Mutations in a minibinder against ribosomal protein bL9

The target is large ribosomal subunit protein bL9 from Syntrophotalea carbinolica.

Target sequence: MDIILMENVDGLGQIGDLVKVKPGYARNFLIPQKFAVEANTRNIKELEHQKRQLEHKAQKVLQASEVVKAQIEKVTCEFALRAGDDGKLFGSVTSMEIQAKLAESGVEVDRKKIQLDEPIKALGEYEVAVKLPAGILATVKVAVTALD

Starting binder: SEEELYEEFEEEAEELDEEEAEIARRLLEKVEEYAEEGNIEAAEIVEGIFGILAERTGNEVFAFAGMLASKIRKARQ

Predicted complex (target, then binder):
């Protein structure tokens, strides 16, 4: 009986291997434990249906993330804050403030997905990455200017 | 192009953790190996394994990787 492994199985092979085994071993152990799938035409059709459903969902998530990325990349988060003569802020800009500015522009993102290692403490222009679903990274522009 | 599809696959694999990325790369290798041997049935089953892994792990990156692996195989047919 031909099977394809879904996990590394000691003494049998690695994930993705096509292996011939005794039918009893496959039907009573490997397949029920989800360590393998049967390599036949019927199983191919069942897997293809499941694959198409998941690919459709994945494509929808990707499309939604690309839309959000485009929205984020059109926004400049502008902060006018008090600063000293050397350009250092009396306060800082954190991921919370960036989240709030994005929300004002109609973009809702999780604060934890905003990749800001340290609060911004100086005037200038910054590019901050935002992690989105489907492994998409967006870049938001942050502009910090002196308050008049 | 086929080269662009390989680049997209690697980008998706890099979004997985190290162990999952190695699994994804190995599965792509098996898809290509079986397709080159003329065993399209085995290649298609391996493509379906990406979808099963996406569901089991809750990580839809596997589904994207599987979609790209299928496109790579079909581009070579």
């Amino acid at each position: 009986m031909d099977i394809i492994l879904m996990e590394n199985v000691d003494g049998l092979g690695q994930i993705g291997d096509l292996v011939k085994v005794k039918p009893g071993y496959a039907r009573n152990f490997l397949i029920p434990q989800k360590f393998a799938v049967e390599a036949n035409t019927r199983n191919i059709k069942e897997l293809e249906h499941q694959k198409r459903q998941l690919e459709h969902k994945a494509q929808k998530v990707l499309q939604a993330s690309e839309v959000v990325k485009a929205q984020i990349e059109k926004v400049t988060c502008e902060f006018a804050l008090r600063a000293g003569d050397d350009g250092k802020l009396f306060g800082s800009v954190t991921s919370m403030e960036i989240q709030a500015k994005l929300a004002e522009s109609g973009v809702e993102v999780d604060r934890k997905k905003i990749q800001l290692d340290e609060p911004i403490k100086a005037l200038g222009e910054y590019e901050v990455a935002v992690k989105l679903p489907a492994g998409i990274l967006a870049t938001v522009k942050v502009a910090v200017t002196a308050l008049d | 192009s086929e080269e662009e599809l390989y680049e997209e696959f690697e980008e998706e694999a890099e979004e997985l953790d190290e162990e999952e990325a190695e699994i994804a790369r190995r599965l792509l290798e098996k898809v290509e190996e079986y397709a080159e041997e003329g065993n399209i049935e085995a290649a298609e089953i391996v493509e379906g394994i990406f979808g099963i892994l996406a569901e089991r792990t809750g990580n839809e990156v596997f589904a994207f990787a599987g979609m790209l692996a299928s496109k790579i195989r079909k581009a070579r047919q």

All structures and binding changes here are computed from modelled interfaces, not measured.

1. With glutamate 15 to methionine and glycine 51 to leucine applied, binding is presumably enhanced. In the binder's first helix, Glu15 only grazes target Lys131, whereas methionine lies against Lys113, Lys131, Leu132 and Pro133. In its third helix, Leu51 reaches target Gln53, Leu54 and Lys57, where glycine offers almost nothing. Both plausibly bury more nonpolar surface, and this variant becomes the reference.

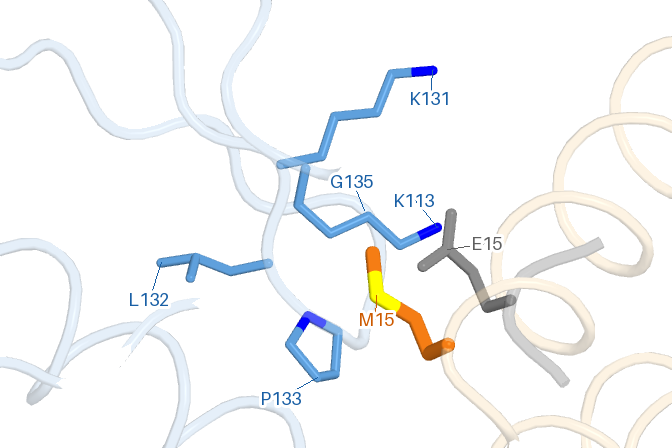
Glutamate 15 to methionine near target Lys113, Lys131, Leu132 and Pro133, with the old side chain gray, the new orange and the target blue. In every panel, a dashed line is a polar contact in that particular model; the discussion ignores those that don't recur across predictions.

2. In the variant with lysine 30 to arginine and isoleucine 49 to leucine, the predicted bond with the target is stronger than in the reference. Arg30 preserves the salt bridge to target Asp17, while Leu49 keeps target Met6 but gives up Ile15. Binder Arg56 trades one backbone hydrogen bond for another. These contacts hardly explain the gain, but both mutations are kept.

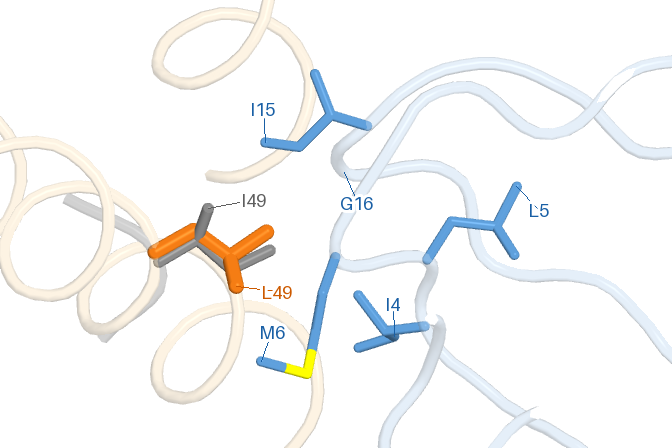
Isoleucine 49 to leucine, with target Ile4, Met6 and Ile15.

3. Applied together, alanine 42 to glutamine and leucine 51 to phenylalanine are predicted to be severely detrimental. The binder no longer settles into a reliable position, so the new contacts cannot be read. Ala42 sits near target Ile4 and Leu51 against the target helix, and either larger side chain might crowd its site. The reference stands.

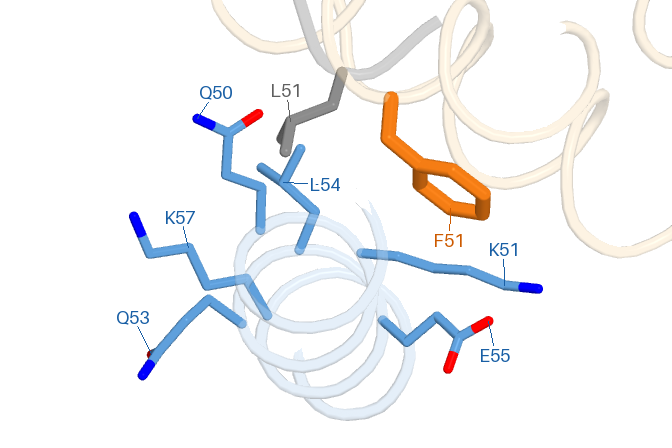
Leucine 51 to phenylalanine, beside target Gln50, Gln53, Leu54 and Lys57.

4. With isoleucine 52 to methionine and methionine 67 to tyrosine, binding is expected to improve. Position 52 meets target Met6 either way. In the binder's fourth helix, Tyr67 covers target Glu55 as well as the Ala58 that methionine reaches. The broad ring may suit this helical surface, though its share of the gain is unknown. This is the new reference.

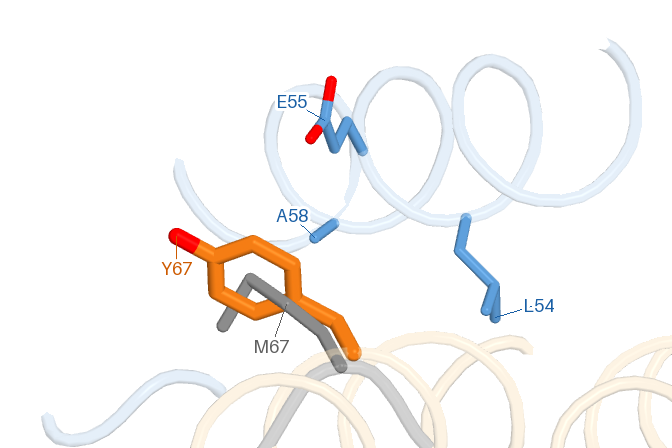
Methionine 67 to tyrosine, facing target Leu54, Glu55 and Ala58.

5. The variant carrying valine 61 to serine and tyrosine 67 to methionine has weaker modelled binding than the reference. Serine largely withdraws from target Pro133, and methionine loses target Glu55. Undoing the tyrosine is a plausible cause, but the pair leaves that open. Neither is retained.

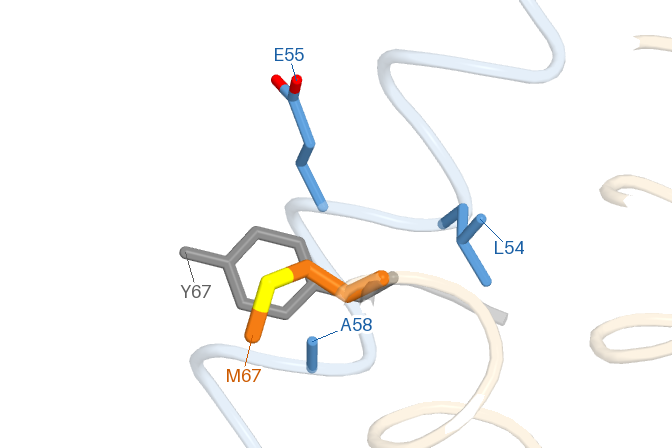
Tyrosine 67 to methionine, near target Glu55 and Ala58.

6. Alanine 42 to glycine with tyrosine 67 to phenylalanine is predicted to be detrimental, and the reference stays. Both positions keep their contacts, although binder Ile23 loses target Ile15. The missing hydroxyl could matter, or glycine could loosen the binder's third helix, but the contacts do not decide it.

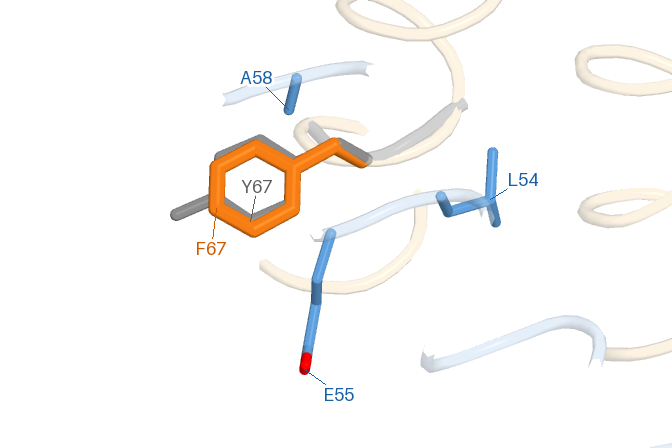
Tyrosine 67 to phenylalanine, against target Glu55 and Ala58.

7. With tyrosine 34 to asparagine and valine 61 to isoleucine, binding is presumably maintained. Tyr34, in the second helix, rests on target Leu18 and hydrogen bonds to the backbone of Gly16 and Leu18, nearly all of which the shorter asparagine forfeits. Ile61 still meets target Pro133. The tyrosine's bonds seem dispensable, unless something compensates. The reference is unchanged.

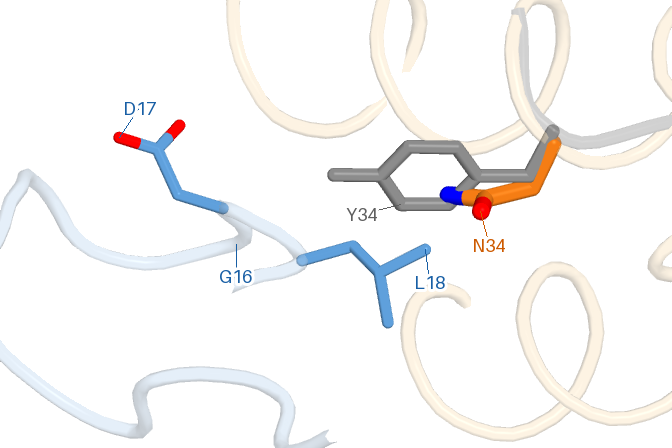
Tyrosine 34 to asparagine, beside target Gly16, Asp17 and Leu18.

8. In the variant with glutamate 47 to threonine and lysine 74 to histidine, predicted binding is about as strong as in the reference, which remains. Position 47 only skims target Gln50 and Leu54 with either residue. His74 removes a positive charge from beside target Lys51 but finds no lasting partner, so relieving that repulsion apparently buys little.

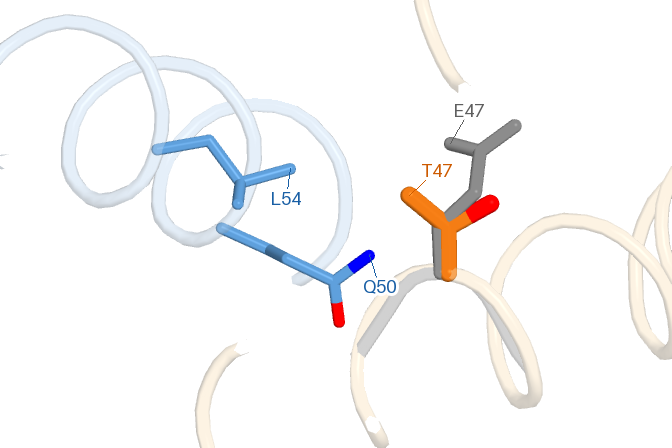
Glutamate 47 to threonine, near target Gln50 and Leu54.

9. Arginine 26 to glutamine together with leucine 53 to phenylalanine is predicted to be neutral. Gln26 exchanges the arginine's hydrogen bond to target Gln14 for one to the Ile15 backbone, and Phe53 takes over the leucine's contact with Ile15. Binder Leu49 and Met52 gain target Val37, and binder Arg56 pairs with target Glu7, without net benefit. Neither mutation is adopted.

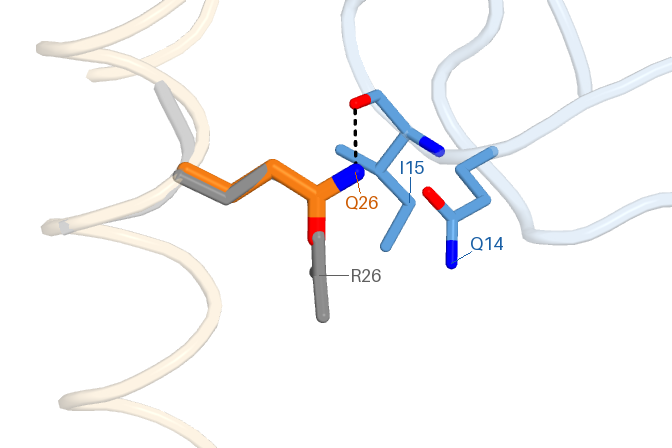
Arginine 26 to glutamine, with target Gln14 and Ile15.

10. With leucine 53 to phenylalanine and lysine 74 to glutamine, modelled binding is maintained, as is the reference. The contacts with target Val37 and Glu7 reappear, suggesting they follow from Phe53, while binder Leu27 loses target Ile15. Gln74 removes the like charge near target Lys51, again with no evident reward.

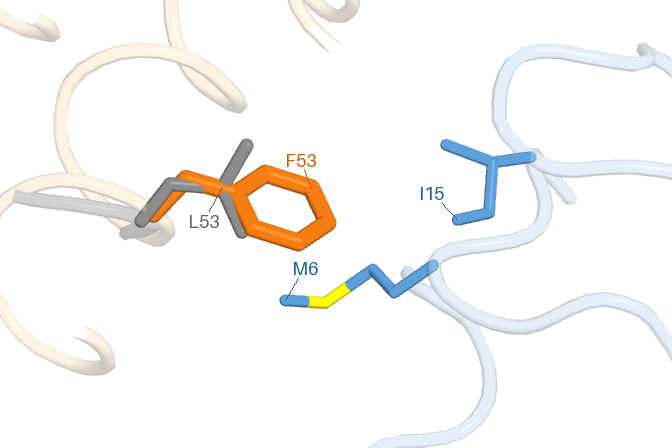
Leucine 53 to phenylalanine, near target Met6 and Ile15.

11. The variant with asparagine 39 to glutamine and leucine 51 to glutamine is predicted to bind far more weakly than the reference and is discarded. Loop position 39 stays marginal to target Leu18. Gln51, however, keeps only target Lys57, losing Gln50, Gln53 and Leu54. A polar amide is probably a poor substitute for leucine against Leu54 and the aliphatic parts of its neighbours.

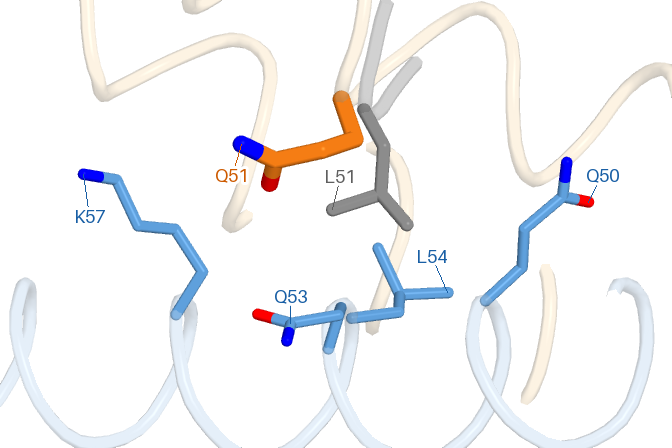
Leucine 51 to glutamine, facing target Gln50, Gln53, Leu54 and Lys57.

12. Applied to this binder, isoleucine 23 to methionine and asparagine 39 to tyrosine are predicted to be neutral. Met23 meets target Ile15 as isoleucine does, and Tyr39 turns a glancing approach to target Leu18 into real contact. Extra packing from this loop seems to add little, and the reference holds.

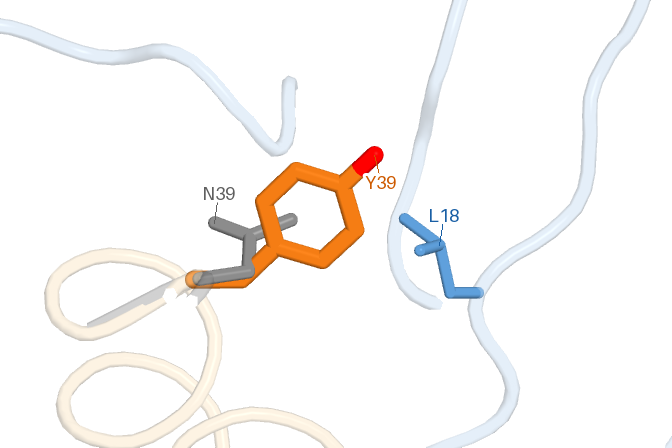
Asparagine 39 to tyrosine, beside target Leu18.

13. With tyrosine 34 to leucine and leucine 51 to alanine, binding is presumably much reduced. Leu34 keeps target Leu18 without the backbone hydrogen bonds, a loss already tolerated in variant 7. Suspicion therefore falls on Ala51, which is nonpolar but too short to do more than brush target Leu54 and Lys57. Both mutations are dropped.

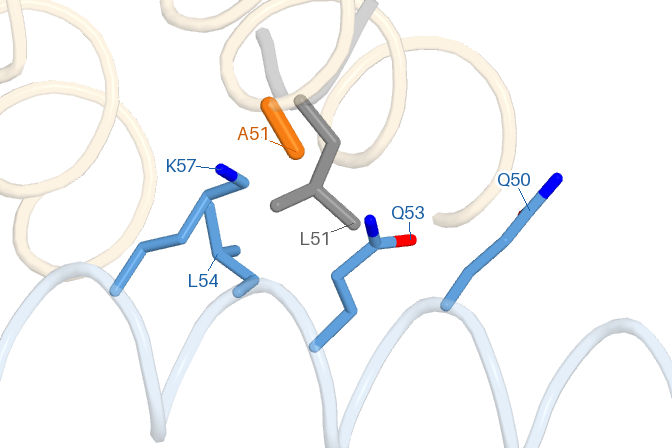
Leucine 51 to alanine, opposite target Gln53, Leu54 and Lys57.

14. In the variant with methionine 15 to glutamine and glutamate 47 to glutamine, the computed bond is weaker than in the reference, which stays. Gln15 retains target Lys113 and Pro133 but loses Lys131 and Leu132, and binder Leu51 slips off target Leu54. Position 47 makes little contact either way, so losing methionine's nonpolar reach is the likelier cause.

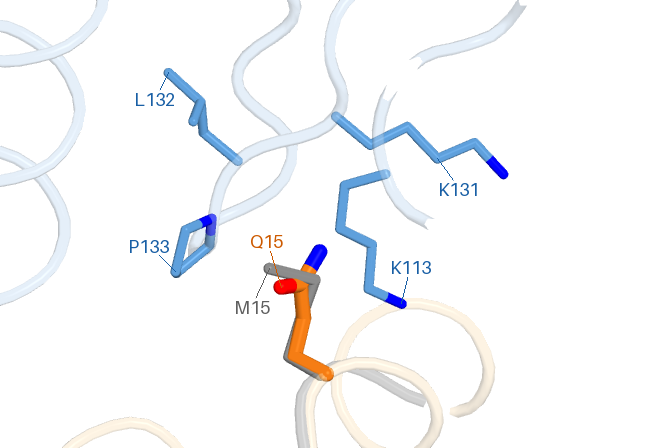
Methionine 15 to glutamine, with target Lys113, Lys131, Leu132 and Pro133.

15. Glycine 48 to threonine combined with valine 61 to serine is predicted to be beneficial. Thr48 rests against target Gln50, which glycine scarcely reaches, and binder Glu44 gains a salt bridge to target Lys51. Ser61 again draws back from target Pro133. Since that serine also appears in the weaker variant 5, threonine filling a gap is the more plausible source of the gain. Both enter the reference.

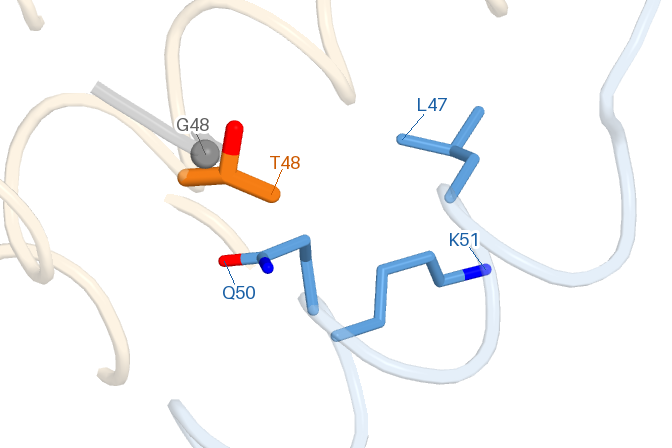
Glycine 48 to threonine, near target Leu47, Gln50 and Lys51.

16. With arginine 30 to lysine and leucine 51 to lysine, predicted binding falls steeply. Lys30 keeps the arginine's contacts with target Gly16 and Asp17. Binder Lys51 still lies along target Gln53 and Leu54 but loses Lys57. Placing a positive charge by that lysine and over nonpolar Leu54 probably does most of the damage. The reference is retained.

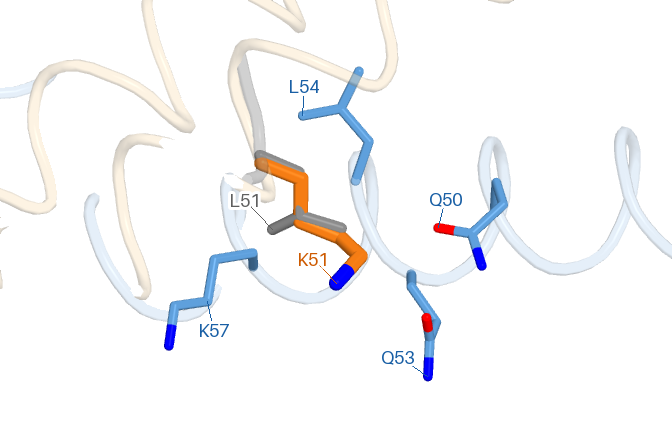
Leucine 51 to lysine, against target Gln53, Leu54 and Lys57.

17. The variant with glutamate 41 to aspartate and leucine 49 to aspartate has far weaker predicted binding than the reference. Asp41 loses target Asn40 and Thr41, including a backbone hydrogen bond. Asp49 leaves target Met6 for Ile4 and the Asn40 backbone, while binder Tyr34, Ile45 and Val46 all shed packing. A carboxylate in this hydrophobic patch may displace the binder, though the shorter residue 41 could contribute. Neither is kept.

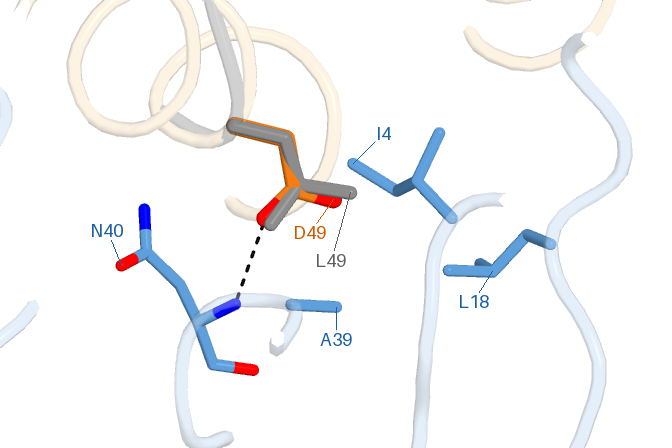
Leucine 49 to aspartate, with the old binder laid onto the new pose, near target Ile4, Leu18, Ala39 and Asn40.

The best design is variant 15, with a confidently modelled interface and far better predicted binding than the start. It carries Met15, Arg30, Thr48, Leu49, Leu51, Met52, Ser61 and Tyr67.

Final binder: SEEELYEEFEEEAEMLDEEEAEIARRLLERVEEYAEEGNIEAAEIVETLFLMLAERTGNESFAFAGYLASKIRKARQ

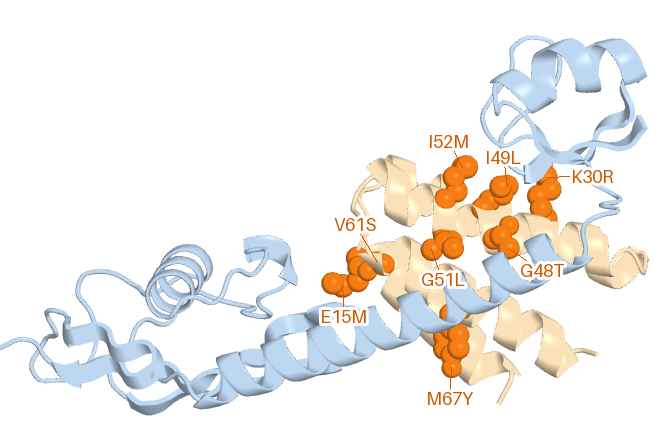
The final complex, with the target pale blue, the binder pale orange and side chains that differ from the start as orange spheres.

For this target, the predictions favor well-fitted nonpolar side chains at a few sites, although paired mutations make each attribution an inference. The clearest is leucine at binder position 51, against target Gln53, Leu54 and Lys57: every variant replacing it, whether with something aromatic, smaller, polar or charged, fares far worse. They also favor methionine at 15 over target Lys131 to Pro133, threonine at 48 against target Gln50, and tyrosine at 67 over target Glu55 and Ala58.

The patch around target Ile4 and Met6 is best met by hydrophobic binder residues at 45, 46, 49 and 52, without an acid at 49. Around these, the favored design keeps binder Arg30 paired with target Asp17, Glu44 with target Lys51, and Glu41 bonded to the backbone of target Thr41. Alanine remains the safest choice at binder position 42, while the changes tried at 23, 26, 34, 39, 47, 53 and 74 offer no predicted gain.